Student: What surface of the target does the binder cover?

Tutor: The target is a YokE-like PH domain-containing protein from Actinomycetes. The binder covers a patch of strands, their neighboring loops and a short helix, mostly with its own third helix. Structures and outcomes here are all computed, so every effect on binding is a prediction.

Student: These are the sequences I have.

Target: MKQLYQRSSTATTADRLDRSLRDAINAHAEANQLGNVLADVTTACETRSVRLYKNGLLARITGSGDPDREHRTLVLLTPRYLVIAVTGEKRGIHVRSARLETITLNSSLGLVADSGITVAARWSGAVAEQATAAFHLGLGDDQAGRTFSSVLSDAVTNAKAR

Starting binder: MKELEEVVRAIVEKRKDNEDVRELGAEVLAALEAGDYELARERGERFWIFMAYIVGMANNAGADSNYYSKETKEHIAALSRLVERLREILQ

Does the first candidate, Glu19Lys, bind better than the starting design?

Tutor: No, they are predicted to be on par. Neither side chain at this position in the binder's second helix keeps contact with the target, which may be why reversing the charge matters little. Glu19 stays.

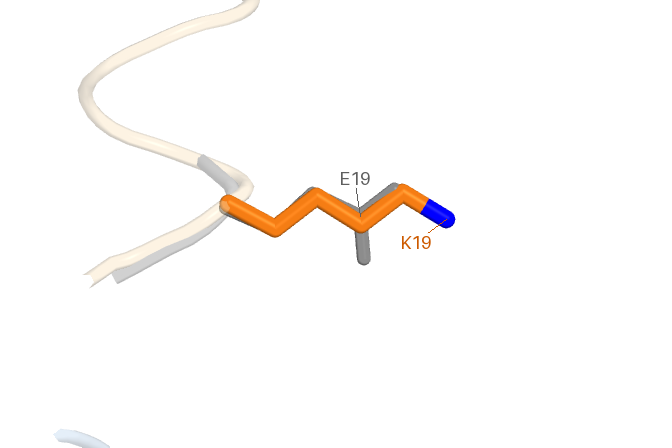
Glu19Lys has no target residue near enough to draw; close-ups show old side chains in gray, new ones in orange and target residues in blue. Only one of the repeated predictions is pictured each time, with dashes for its possible hydrogen bonds; the discussion ignores those that don't recur across predictions.

Student: Is binding diminished by Ala52Leu, in the third helix?

Tutor: No, predicted binding is undiminished. Alanine only grazes the target's Thr118 and Ala134, while leucine rests against both and Asn106. However, the binder's Trp48 loses Asn106, so the changes may offset each other. Ala52 stays.

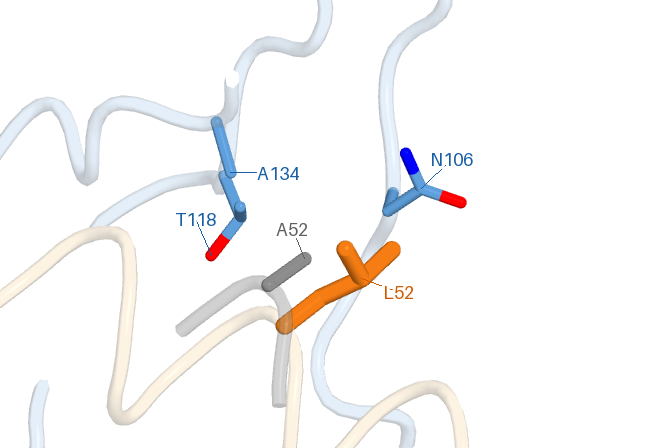
Ala52Leu with the target's Asn106, Thr118 and Ala134.

Student: How would binding shift with Asn59Trp, further along that helix?

Tutor: It would likely weaken greatly. Asn59 hydrogen-bonds to the backbone of the target's Ala134 and, through its own backbone, to Arg96. With tryptophan, no reliable bound arrangement emerges. The large ring may simply not fit, and Asn59 stays.

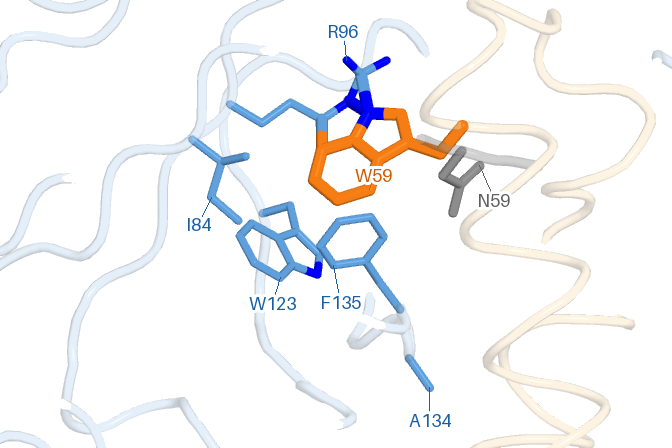
Asn59Trp with the target's Arg96, Trp123, Ala134 and Phe135.

Student: Does mutating its neighbor, Asn60Asp, make a better binder?

Tutor: No, a poorer one is predicted. Both residues lie against the target's Phe135 and bond to Arg91 through their backbone, but aspartate loses the side-chain hydrogen bonds to Arg91 and the His136 backbone. Unlike asparagine's amide, its carboxylate cannot donate a hydrogen bond, which plausibly explains the decline. Asn60 stays.

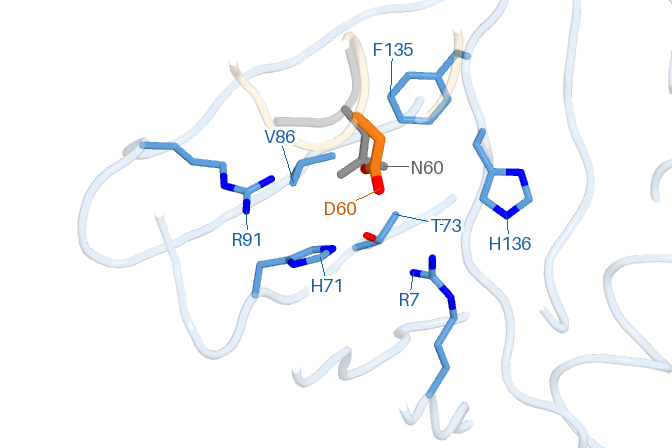
Asn60Asp with the target's Arg91, Phe135 and His136.

Student: Does Asn59Asp diminish binding?

Tutor: No, it is expected to hold level. The bond to the target's Arg96 survives, though the one to Ala134 goes, as does the backbone bond between binder Gly56 and target His136. Together with the tryptophan result, this suggests that size matters more than the amide at position 59. The working design is unchanged.

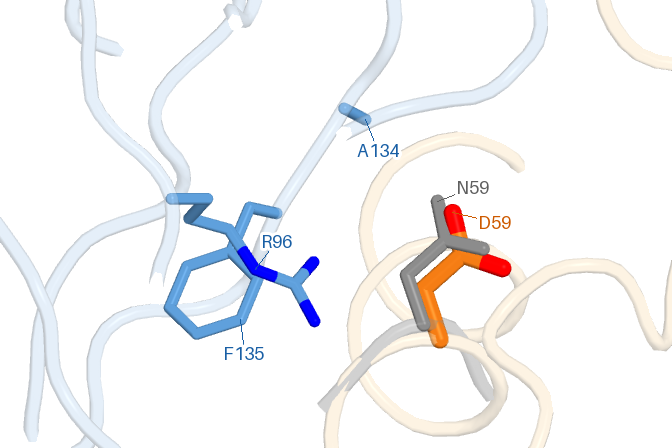
Asn59Asp with the target's Arg96, Ala134 and Phe135.

Student: What would Ala52Lys do to binding?

Tutor: It would likely weaken it sharply. Alanine's light touch on the target's Thr118 and Ala134 gives way to a complex that cannot be modeled with confidence. Since leucine is tolerated, I suspect the cost of burying a long, charged side chain. Ala52 stays.

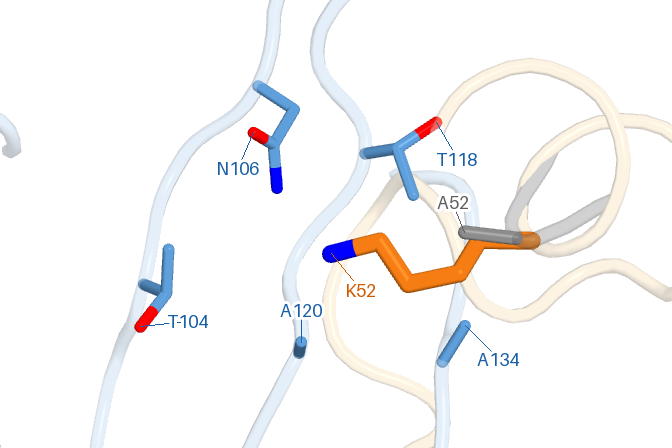
Ala52Lys, laid onto the earlier design's pose, with the target's Asn106, Thr118 and Ala134.

Student: Is Arg15Met, in the first helix, a better binder?

Tutor: Yes, it is predicted to be better. Arginine hydrogen-bonds to the backbone of the target's Arg60, whereas methionine nestles against Ile61 and Thr62. A nonpolar chain may suit that short helix. The binder also repositions, gaining contacts with the target's Val127, Pro67 and Thr104 while losing some others, so the benefit may not be purely local. Met15 joins the working design.

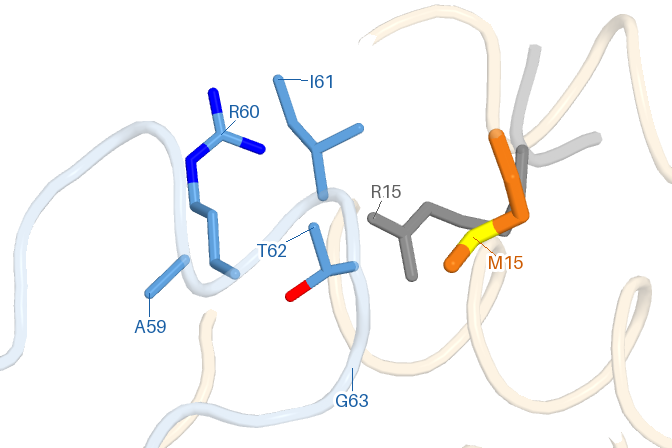
Arg15Met with the target's Arg60, Ile61 and Thr62.

Student: Does Tyr68Arg, in the loop after the third helix, reduce binding?

Tutor: No, the prediction is about the same. Tyrosine's hydrogen bond to the backbone of the target's Gly65 becomes a glancing contact with Ser64 and Gly65. New contacts from binder Asn18 to target Ile61, and binder Ile54 to target Thr62, may compensate. Tyr68 stays.

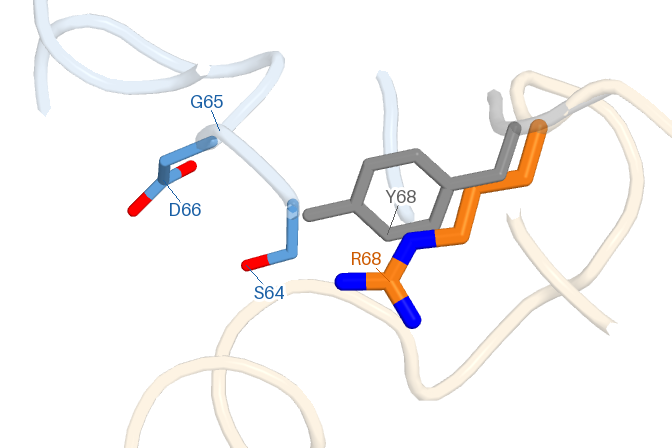
Tyr68Arg with the target's Ser64, Gly65 and Asp66.

Student: How would binding shift with Tyr67Gln, next door?

Tutor: It would probably not shift. Glutamine leans on the target's Pro67 as tyrosine does, so the ring seems dispensable. The working design keeps Tyr67.

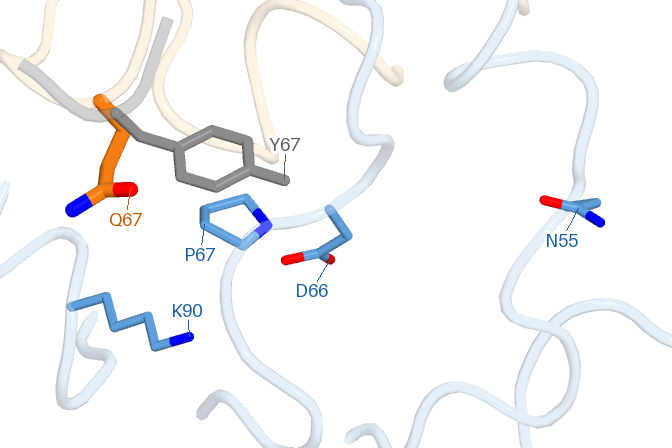
Tyr67Gln with the target's Asp66 and Pro67.

Student: Is Met57Lys, in the third helix, an improvement?

Tutor: Yes, a large one in the predictions. Methionine sits against the target's Tyr5 and His136. Lysine gives up His136 but keeps Tyr5, lies against the target's Tyr53, and hydrogen-bonds to that tyrosine and the Ser64 backbone. Its hydrocarbon stem seems to preserve the packing while its amino group reaches oxygens that methionine cannot use. Lys57 is carried forward alongside Met15.

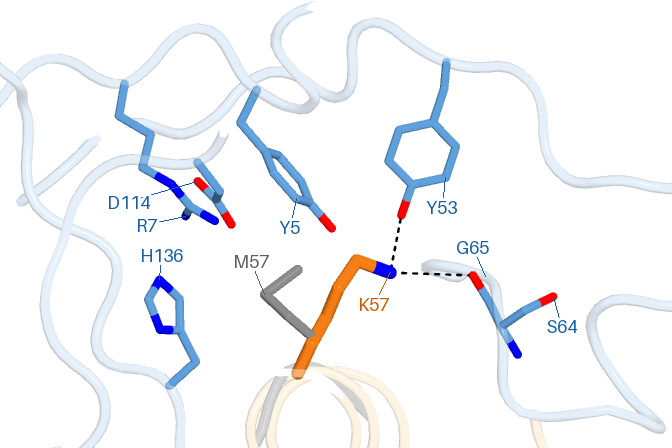
Met57Lys with the target's Tyr5, Tyr53, Ser64 and His136.

Student: Is binding diminished by Ala63His, just past that helix?

Tutor: Yes, severely, according to the prediction. Ala63 makes a backbone hydrogen bond to the target's His94, and with histidine no dependable binding position is found. The ring may crowd this loop against the target. Ala63 stays.

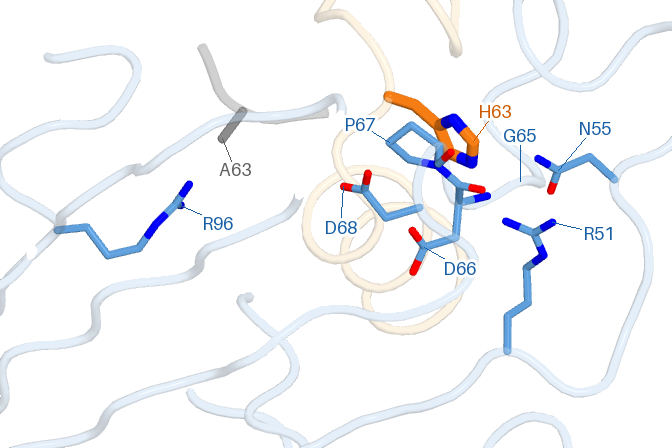
Ala63His, laid onto the earlier design's pose, with the target's Asp66, Pro67 and Arg96.

Student: What would Phe50Tyr, in the third helix, do?

Tutor: It would likely weaken binding a great deal. Phenylalanine presses on the target's Leu111 and Val112; tyrosine keeps only Val112. The binder shifts, and its Lys57 loses the target's Tyr5 and Tyr53. The added hydroxyl apparently suits this hydrophobic patch poorly. Phe50 stays.

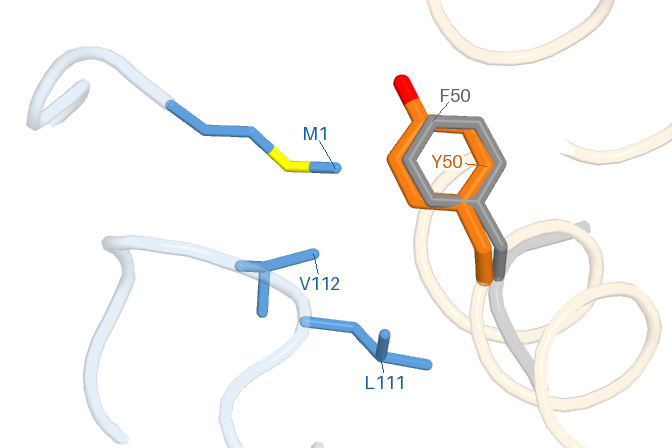
Phe50Tyr with the target's Met1, Leu111 and Val112.

Student: Does Val55Phe, in the same helix, make a better binder?

Tutor: No, it is predicted to be far poorer. Valine brushes the target's Ala134, but phenylalanine finds no lasting contact. The binder moves, its Ile49 losing the target's Ser108 and Leu111, and its Lys57 losing the bond to Ser64. The extra bulk may disturb how the helix sits. Val55 stays.

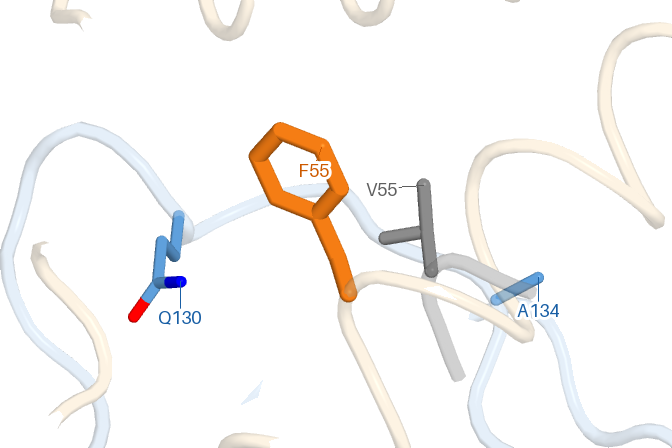
Val55Phe with the target's Gln130 and Ala134.

Student: Does Trp48Tyr, earlier in that helix, diminish binding?

Tutor: No, predicted binding is enhanced. Tryptophan rests on the target's Asn106, while the smaller tyrosine only skims Asn106 and Ala120. These contacts do not explain the gain. Tyr48 enters the working design.

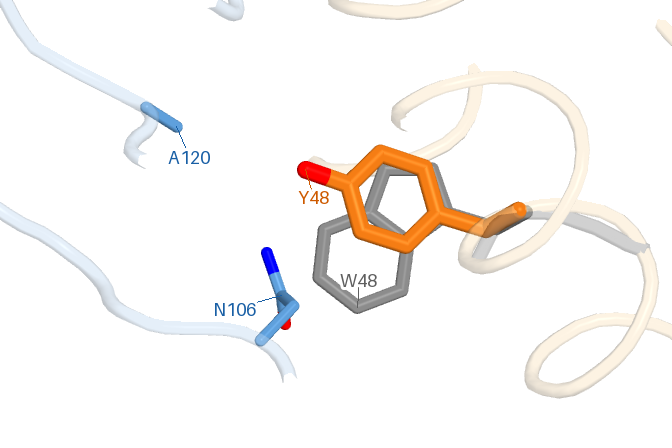
Trp48Tyr with the target's Asn106 and Ala120.

Student: How would binding shift with Tyr68Glu?

Tutor: It would probably stay level. Tyrosine now touches the target's Arg60 and Gly63 and bonds to the Gly65 backbone, whereas glutamate just grazes Arg60. New contacts elsewhere, including a hydrogen bond from binder Tyr48 to target Asn106, may make up the difference. Position 68 appears to accept either charge, and Tyr68 stays.

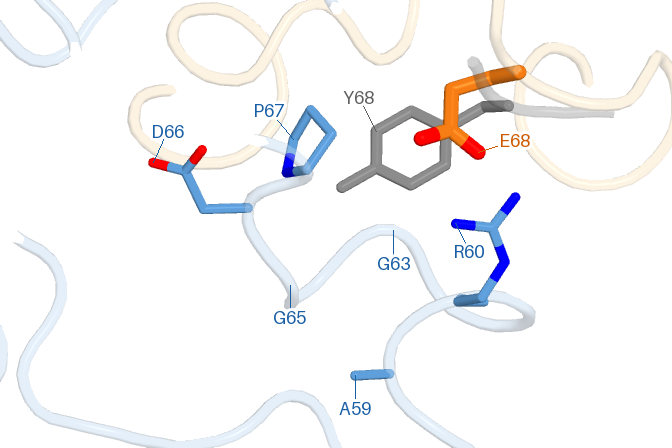
Tyr68Glu with the target's Arg60, Gly63 and Gly65.

Student: Which design is best overall?

Tutor: The one combining Arg15Met, Met57Lys and Trp48Tyr. It is predicted to bind far better than the start, with a confidently modeled interface.

Final binder: MKELEEVVRAIVEKMKDNEDVRELGAEVLAALEAGDYELARERGERFYIFMAYIVGKANNAGADSNYYSKETKEHIAALSRLVERLREILQ

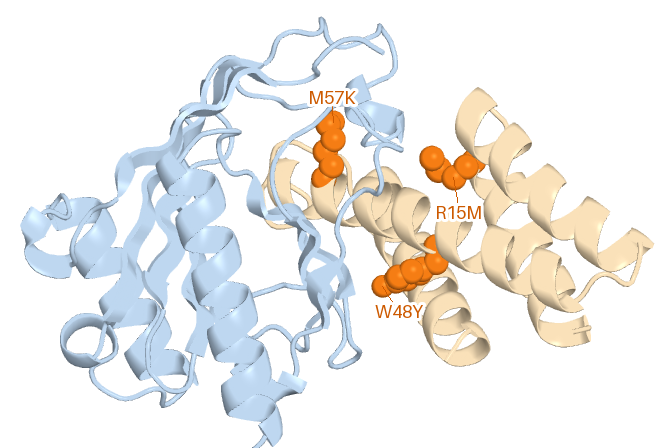
The final complex, with the target in pale blue, the binder in pale orange and the side chains that differ from the start as orange spheres.

Student: So what does this target want from a binder?

Tutor: The predictions favor a third helix that combines hydrophobic packing with well-placed hydrogen bonds. Binder Ile49 and Phe50 cover the target's loop around Leu111. Binder Tyr53 bonds to target Asp114, and binder Gly56 pairs with the His136 backbone, though neither was varied, nor was Ile49. Position 57 favors lysine, reaching the target's Tyr5, Tyr53 and Ser64, and position 60 favors an amide for the target's Arg91 and His136. Methionine is preferred over arginine at 15, and tyrosine over tryptophan at 48.

Binder positions 19, 67 and 68 tolerate the changes tried. The predictions argue against a hydroxyl on Phe50, lysine at 52, aspartate at 60, and bulky rings at 55, 59 or 63.